A phenylalanine on a strand of the target, a peptidase A2 domain-containing protein from Solanoideae, lay between two helices of the starting binder. It belonged to a largely nonpolar site that also took in neighboring strands, loops and a helix.

Target sequence: MVDFPREVDTPHVQLDIYSSKWDKSVQVIALMDTGAASTILNAAVIPDDKWISHFQNSSTPSKEILTTKLITKHPFVIKFFPGLQFRTKLLGSAVPGRDLIIGFDIYTKLMDRLERE

Starting binder sequence: DSSEEEKAEKLIDRAFKLFDRMEKRASKKPEARYKELERFTDAMDSVAKALEELGMPELLRKFISRGMKKFIKLIKKIFFSQ

Folding the sequences together gives this model.
């Protein structure tokens, strides 16, 4: 019997995030979402002292506006594996049931990296 | 040492055969996409560690470059595959 469709069929990856190479990385499951304009980290994944207030509106696939209220104080590294990582500040929001949503901003960086090769 | 180089080359060959199968499965079976992505990243980490332990820095660098390109192409297929 084939269970279909399921939430486990949604594209996602396991990756590491960290603020510096000296900090412990946090392993997260990232949902890859082509409809999200911005990458969003669940606020619960990292300590509260890593966040500052920052209001930002982002477009969604449904054309609704998503407002996030947090951004990381410092850039975090999003590491897929050795040789493929990006350093950027991350928007923060409550995203129940998810650690990280990778949006179009990171997808664009991936495509730029591929074209430079 | 040619024995270590031979081990590294075989490991890399097996890795890319695996990656080709992963790409093929992800193209044919939408339900497999995230599982193949997870397997891909795990394999990149494992093979990179093994090449490092074998002391093959040039082969490691080439493996990472090839593997990265394959991964990003797979991401592209998954996001823009209708």
């Amino acid at each position: 019997m084939v269970d279909f469709p399921r939430e486990v069929d949604t594209p996602h990856v396991q990756l590491d995030i960290y603020s510096s190479k000296w900090d412990k990385s946090v392993q997260v499951i990232a949902l890859m979402d082509t409809g999200a304009a911005s990458t969003i980290l669940n606020a619960a994944v990292i300590p509260d002292d890593k966040w500052i207030s920052h209001f930002q509106n982002s477009s969604t696939p449904s054309k609704e506006i998503l407002t996030t209220k947090l951004i990381t104080k410092h850039p975090f590294v999003i590491k897929f594996f050795p040789g493929l990582q990006f350093r950027t500040k991350l928007l923060g929001s409550a995203v129940p049931g998810r650690d990280l949503i990778i949006g179009f901003d990171i997808y664009t960086k991936l495509m730029d990296r591929l074209e430079r090769e | 040492d040619s024995s270590e180089e031979e081990k590294a080359e075989k490991l890399i060959d097996r890795a890319f055969k695996l990656f080709d199968r992963m790409e093929k499965r992800a193209s044919k079976k939408p339900e497999a996409r995230y599982k193949e992505l997870e397997r891909f990243t795990d394999a990149m980490d494992s093979v990179a560690k093994a090449l490092e332990e074998l002391g093959m820095p040039e082969l490691l660098r080439k493996f990472i470059s090839r593997g990265m390109k394959k991964f990003i192409k797979l991401i592209k297929k998954i996001f823009f595959s209708q």

That phenylalanine was the target's F81. The binder's helix 2 ran past it from the target's V8–V13 stretch to P82, while helix 3 covered the target's F80, F81 and L84 and its helical residues from Y107 to L114. All structures and binding effects described here were computed, and however reasonable they look, none was measured. Each candidate was compared with the parent, the best design up to that point, and every mutation was in the binder.

The first candidate combined E31Q, Y34A and F71I. Loop residue E31 had grazed the target's D9, Y34 on helix 2 had lain along target residues V8 to H12, and F71 on helix 3 had nestled against the target's F80, F81 and L84. The result was a large predicted loss, and the parent stayed. No reliable pose emerged, so new contacts could not be read. Removing aromatic rings from both helices may have cost too much packing.

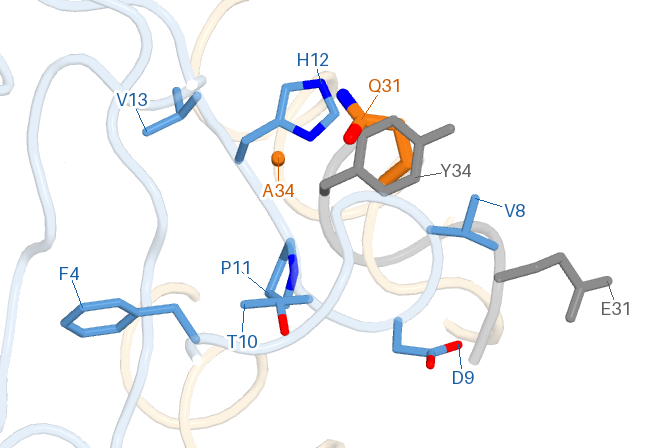
Y34A and E31Q near the target's V8 to V13, with old side chains gray, new ones orange and target residues blue, as in all the close-ups. Only one of the repeated predictions is pictured each time, with dashes for its possible hydrogen bonds; some don't hold up in repeat predictions, and the text doesn't count them.

The next candidate carried F71W, I72T and F80W, all on helix 3. F71 had occupied the patch around the target's F81, I72 had touched the target's L84, L110, R113 and L114, and the binder's F80 had leaned on target Y107. The calculation strongly disfavored the set, and it was dropped without yielding a trustworthy pose. Tryptophan may have been too bulky at 71, or threonine too polar for the leucines around 72.

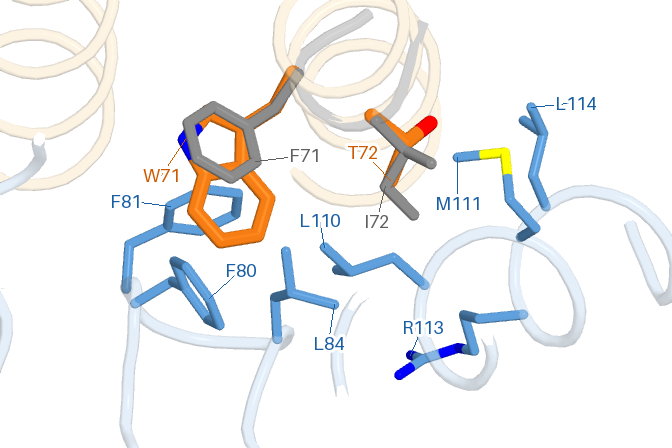
I72T and F71W, laid onto the parent's pose, with the target's F80, F81, L84, L110 and L114.

Y34W, F71L and I72L followed, changing the side chains that met the target's V8–H12 stretch, its F81 patch and its L110–L114 helix, respectively. Together they were predicted to impair binding severely and were not kept. The pose was again uncertain. All three residues had remained hydrophobic, which suggested that shape mattered at one or more of these positions.

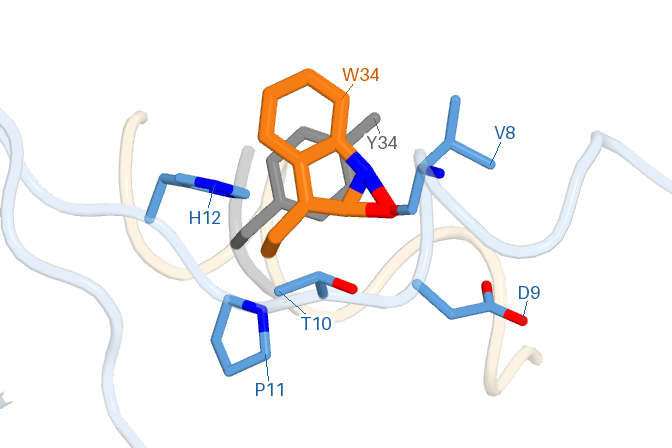
Y34W beside the target's V8, D9, T10, P11 and H12.

E31G and K73R were then paired. E31 had only brushed the target's D9, and K73 on helix 3 had rested on target L114. This candidate was predicted to improve binding and became the parent. G31 made no lasting contact, R73 still lay on L114, and the binder's Y34 lost its contact with target V8. Removing an acid near D9 may have eased charge repulsion, but the contacts offered no clear explanation.

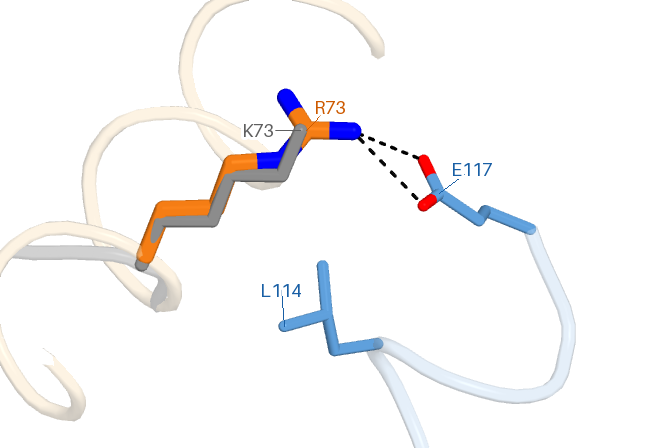
K73R with the target's L114 and E117.

On helix 2, E38N and T41R came next. E38 had skimmed the target's H12 and I29, while T41 had touched the target's V13 and F81 and hydrogen-bonded to its Q14 backbone. The pair was predicted to be neutral, leaving the parent in place. Yet N38 hydrogen-bonded to the backbone of target H12 and Q14, and R41 bonded to the backbone of target Q14 and F80 and formed a salt bridge with D16. Polar groups give up water to make such bonds, which may have offset their value.

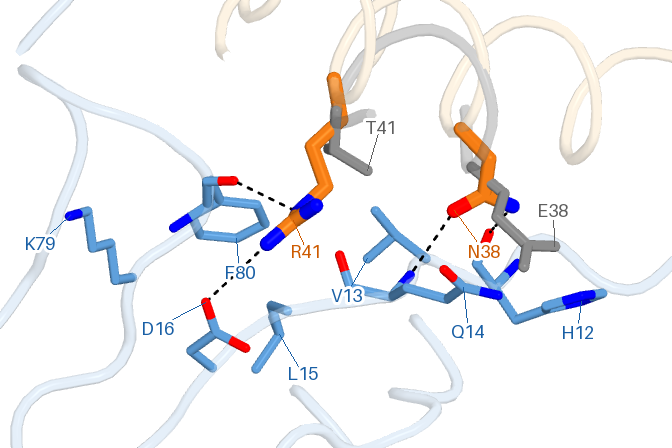
T41R and E38N with the target's H12 to D16, K79 and F80.

Another candidate joined L37V, E38I and F71R. On helix 2, L37 had packed against the target's P11 and V13, and E38 had lightly met H12 and I29; F71 had contacted the target's V13, F80, F81 and L84. The predicted effect was strongly negative, and the candidate was set aside. No dependable pose was found, but placing a charged arginine among nonpolar side chains was a plausible cause.

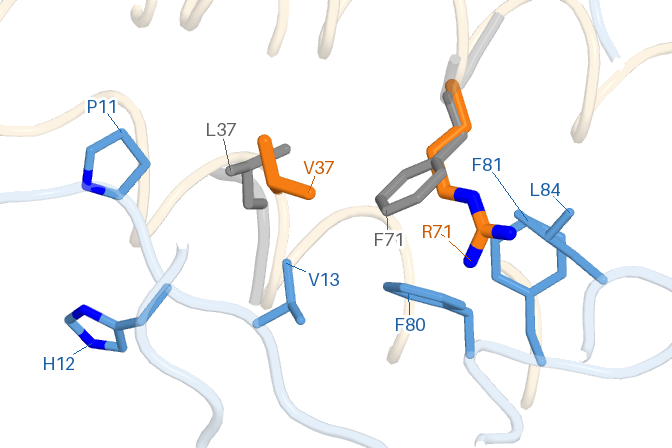
F71R and L37V, overlaid on the parent's pose, with the target's P11, V13, F80, F81 and L84.

Y34W and I72L returned alongside K62E and M68T. Y34 had covered the target's D9 to H12, and I72 its L84, L110, R113 and L114. On helix 3, K62 had no regular partner, and M68 had reached the target's F81, L84 and R113. A predicted gain made this the new parent. W34 lay on target P11 and H12, T68 kept F81 and L84, L72 kept L110, R113 and L114, and E62 stayed free. The reduced contacts did not explain the gain. Still, W34 and L72 were evidently tolerated here, which pointed to F71L as the likely problem in their earlier combination.

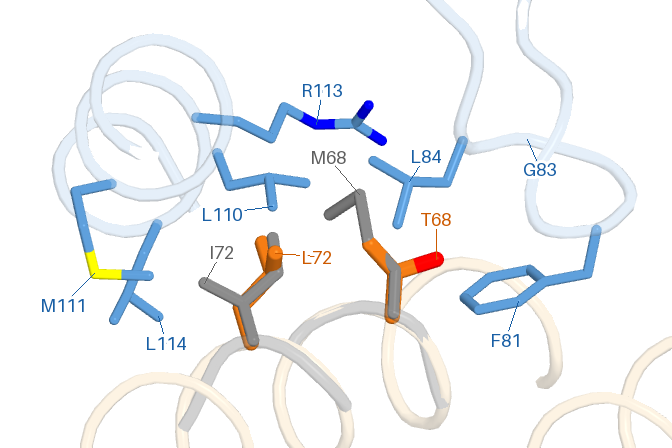
I72L and M68T with the target's F81, G83, L84, L110, R113 and L114.

The following candidate contained L37A, S65N, F71L and L72S. L37 had touched the target's P11, and S65 on helix 3 had grazed its E117. F71 and L72 had covered the target's F81 patch and L110–L114 helix. These mutations were predicted to be highly deleterious and were discarded, with no credible pose to inspect. Shrinking three hydrophobic side chains at once probably left too little nonpolar surface to bury.

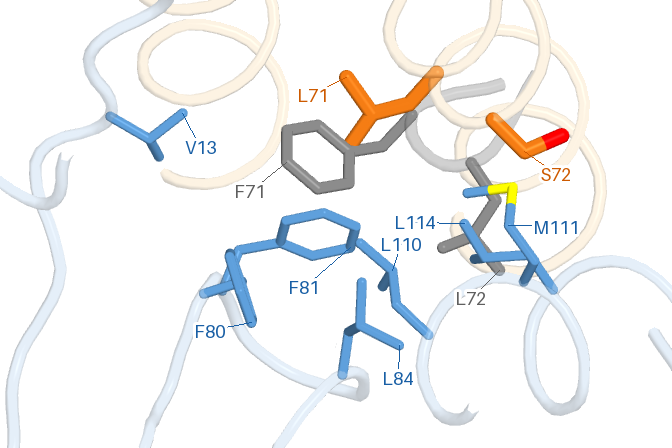
L72S and F71L with the target's F80, F81, L84, L110 and L114.

E38N was tried again, now with D45N and I64A. E38 had barely reached the target's H12 and Q14, D45 on helix 2 had skirted its F80 to P82, and I64 on helix 3 had sat on P82. The calculation favored this candidate, and it replaced the parent. N38 hydrogen-bonded to the target's H12 and Q14 backbone, while N45 bonded to its F80 backbone and packed on F81. A64 only brushed target P82 and G83; the binder's L72 gained contact with L84, and T68 lost F81. Unlike a carboxylate, an amide can donate hydrogen bonds to backbone carbonyls, which may have suited these strands, though neither asparagine was tested alone.

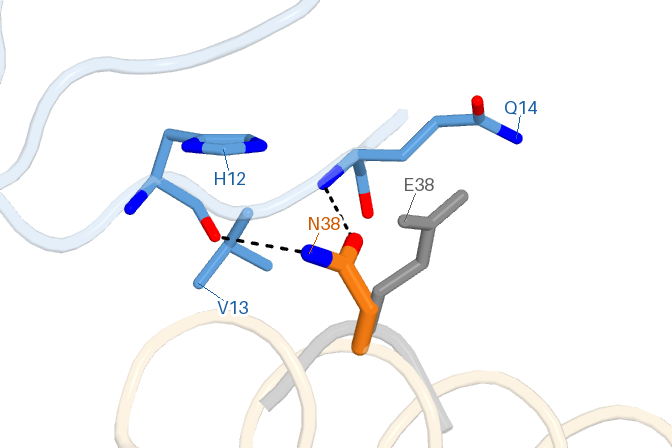
E38N beside the target's H12, V13 and Q14.

A48S and S65K were tested together. A48 on helix 2 had rested against the target's P82, and S65 had no steady partner. Predicted binding was essentially unchanged, so the parent was retained. S48 kept the P82 contact, K65 just reached target E117, and the binder's L37 picked up target P11. Serine probably fitted much as alanine had, and the lysine's contact seemed too glancing to matter.

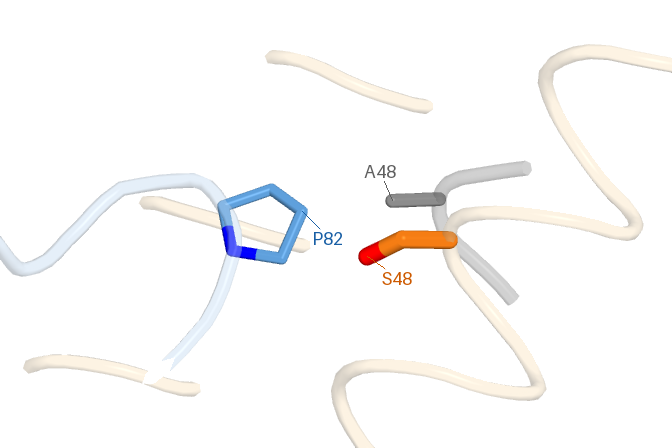
A48S against the target's P82.

T41R reappeared with A50K and I75L. T41 had packed on the target's F81, A50 on helix 2 had made no lasting contact, and I75 on helix 3 had touched the target's Y107 and M111. The predicted effect was positive, and all three were carried forward. R41 again bonded to the target's Q14 and F80 backbone and paired with D16. K50 stayed free, and L75 only grazed target L110 and M111. The backbone of binder R33 and W34 gained hydrogen bonds to target D9, and W34 took up the V13 contact that L37 lost. Since arginine had appeared in a neutral candidate earlier, the resettling of helix 2 may have mattered as much as the salt bridge.

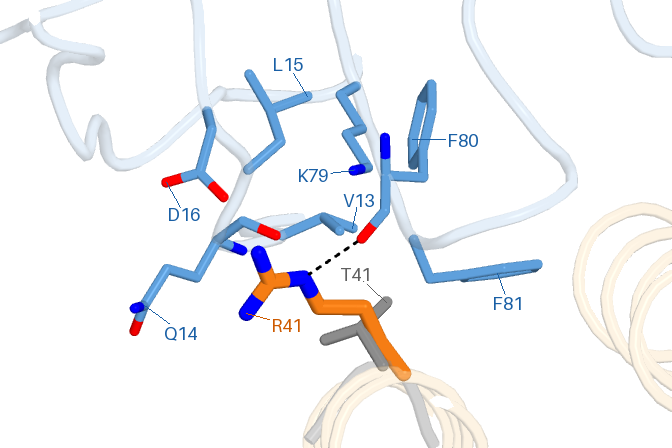
T41R with the target's Q14, D16, F80 and F81.

Next came E9K on helix 1, with A32K and M56L in loops. Of the old residues, only A32 had touched the target, faintly, at D9. The calculation showed no real preference, and the parent stood. K32 likewise only brushed D9, and the binder's K9 and L56 found no stable partners, consistent with changes that left the interface alone.

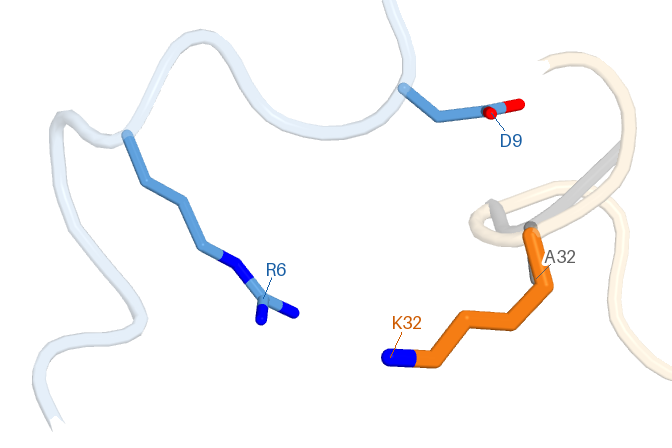
A32K near the target's R6 and D9.

P30Y, R33Y, A48M and R73M made up the next candidate. Loop residue P30 had grazed the target's D9, and the backbone of R33 had hydrogen-bonded to it. A48 and R73 had lain on the target's P82 and L114. The set was predicted to impair binding and was not adopted. Y30 still grazed D9, and both methionines kept the old contacts, but binder residues 33 to 35 lost their backbone bonds to D9, and T68 lost one to the backbone of target G83. The tyrosines may have disturbed the start of helix 2, where exposed backbone NH groups can hold an aspartate.

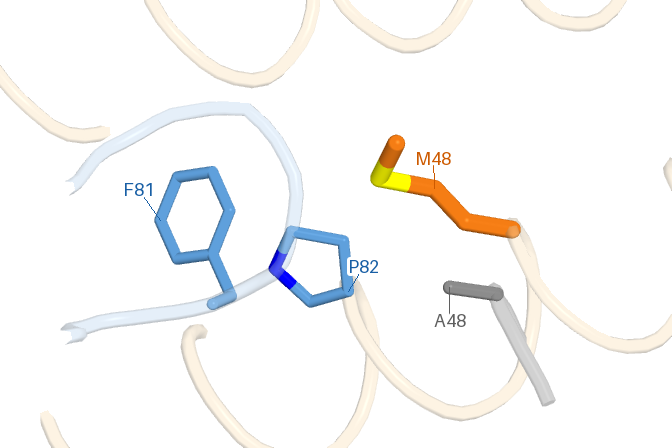
A48M with the target's F81 and P82.

K35N, T68V and F71Q were then combined. The backbone of K35 had bonded to the target's D9. T68 had touched the target's F81 and L84 and bonded to its G83 backbone, and F71 had filled the adjoining patch. A large predicted loss ruled the candidate out, and its pose was unresolved. Valine lacked threonine's hydroxyl, and glutamine put a polar group in place of a ring; either could have contributed.

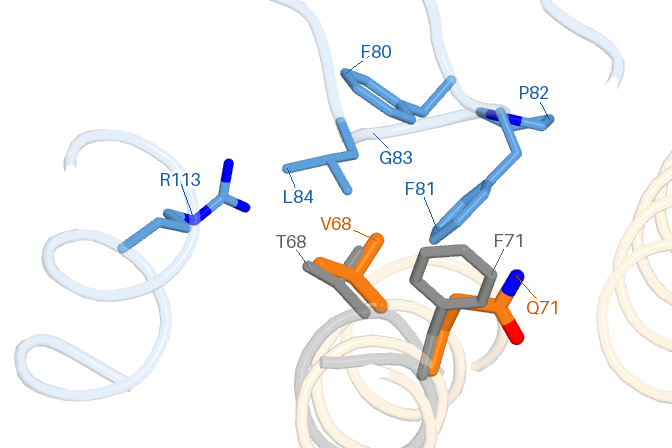
T68V and F71Q with the target's F80 to L84 and R113.

A32Q, F71L and K76R followed. A32 had brushed the target's D9, F71 had met its F80, F81 and L84, and K76 on helix 3 had rested on its M111. This combination was heavily disfavored by the calculation and went no further. Q32 and R76 kept the old contacts, but L71 reached only F81. The binder's N45 lost its hold on target F80 and F81, and T68 its bond to G83. Leucine apparently could not span the patch as the flat ring had, and the neighboring contacts may have loosened in turn.

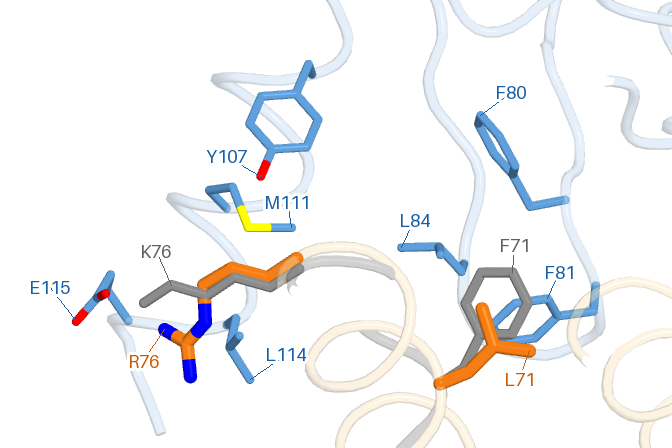
K76R and F71L with the target's F80, F81, L84 and M111.

A32K was revisited with F79I and F80D, both near the end of helix 3. A32 had skimmed the target's D9. The binder's F79 had touched the target's M32, T34 and Y107, and the binder's F80 had also leaned on Y107. The mutations were predicted to be beneficial and gave a new parent. K32 now formed a salt bridge with target E7, I79 kept T34 and Y107, D80 had no steady contact, and the binder's L75 settled onto Y107. The salt bridge or the repacking around Y107 might have helped, although K32 had also been part of a neutral candidate.

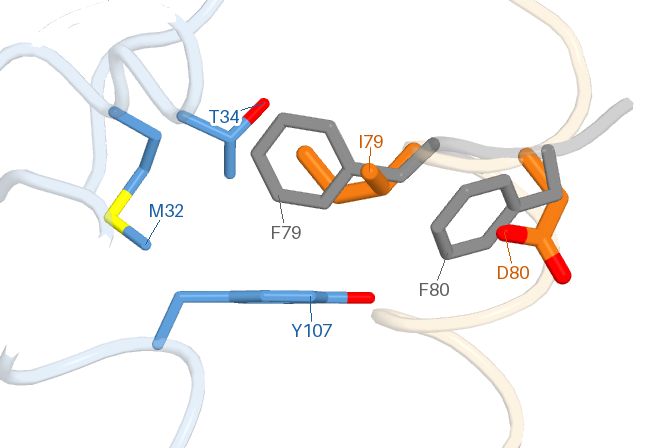
F79I and F80D with the target's M32, T34 and Y107.

R33T, F71V and L72I were examined together. The backbone of R33 had bonded to the target's D9, F71 had covered its F81 patch, and L72 had touched its L84, L110, R113 and L114. The predicted effect was sharply negative, so the parent remained. I72 preserved the leucine's contacts, but V71 reached only F81. The binder's backbone bonds to D9 disappeared, as did the bond from N45 to target F80. An underfilled patch at 71 was again a likely cause, perhaps compounded by the change at 33.

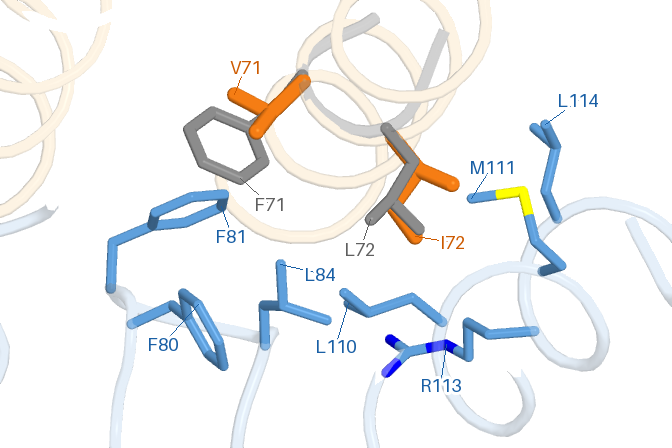
L72I and F71V with the target's F80, F81, L84, L110, R113 and L114.

K35A was paired with R41S. K35 had bonded through its backbone to the target's D9, and R41 had engaged the target's Q14, D16, F80 and F81. The calculation judged the pair neutral, and it was not carried forward. A35 kept the D9 bond, which needed no particular side chain. S41 retained only a bond to the target's F80 backbone, and the binder's T68 lost contact with F81. The salt bridge to D16 therefore appeared dispensable.

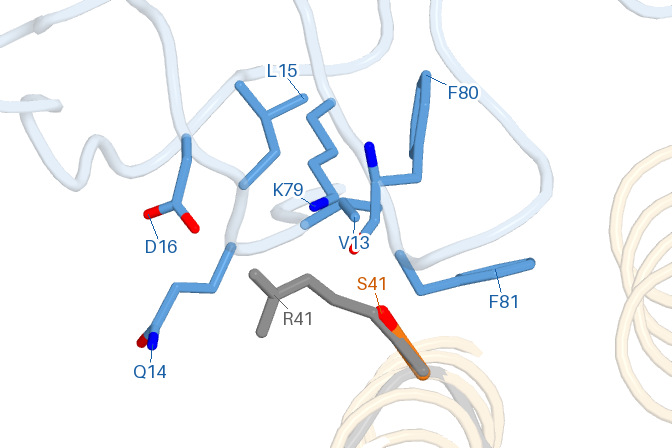
R41S with the target's Q14, D16, F80 and F81.

The best design overall was the parent produced by A32K, F79I and F80D. It also carried E31G, Y34W, E38N, T41R, D45N, A50K, K62E, I64A, M68T, I72L, K73R and I75L. Its interface was modelled with confidence, and its predicted gain over the start was large.

Final binder sequence: DSSEEEKAEKLIDRAFKLFDRMEKRASKKPGKRWKELNRFRDAMNSVAKKLEELGMPELLREFASRGTKKFLRLLKKIIDSQ

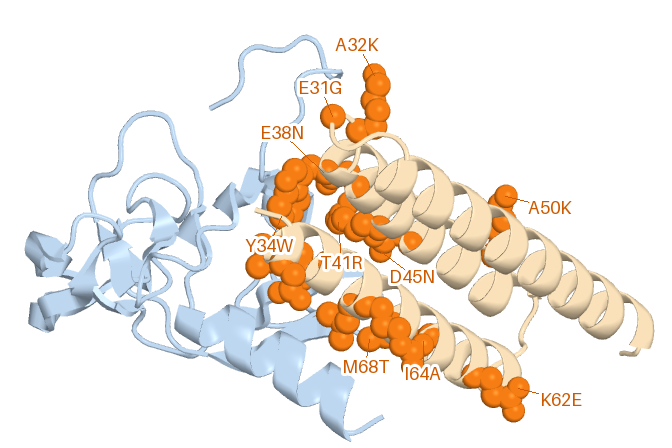
The final complex, with the target pale blue, the binder pale orange and side chains that differ from the start as orange spheres.

Above all, the predictions favored phenylalanine at binder position 71, against the target's F80, F81 and L84. Every candidate that replaced it, whether with an aliphatic, polar, charged or larger aromatic residue, suffered a large predicted loss, although other mutations always came along. Around it they favored leucine or isoleucine at 72 for the target's L110 and L114, and nonpolar residues at 75 and 79 for its Y107. The binder's M44 and A48 stayed on target F81 and P82, while the long side chains of K69, R73 and K76 met target E117, L114 and M111.

Along helix 2, the favored designs had an aromatic residue at 34 over the target's P11, free backbone NH groups near its D9, and asparagines at 38 and 45 to bond with its strand backbone. Position 41 accepted threonine, arginine or serine, and added salt bridges were no guarantee of a predicted gain. The predictions argued against replacing F71 and, less firmly, against small polar residues at 72 or changes that pulled the start of helix 2 away from the target's D9.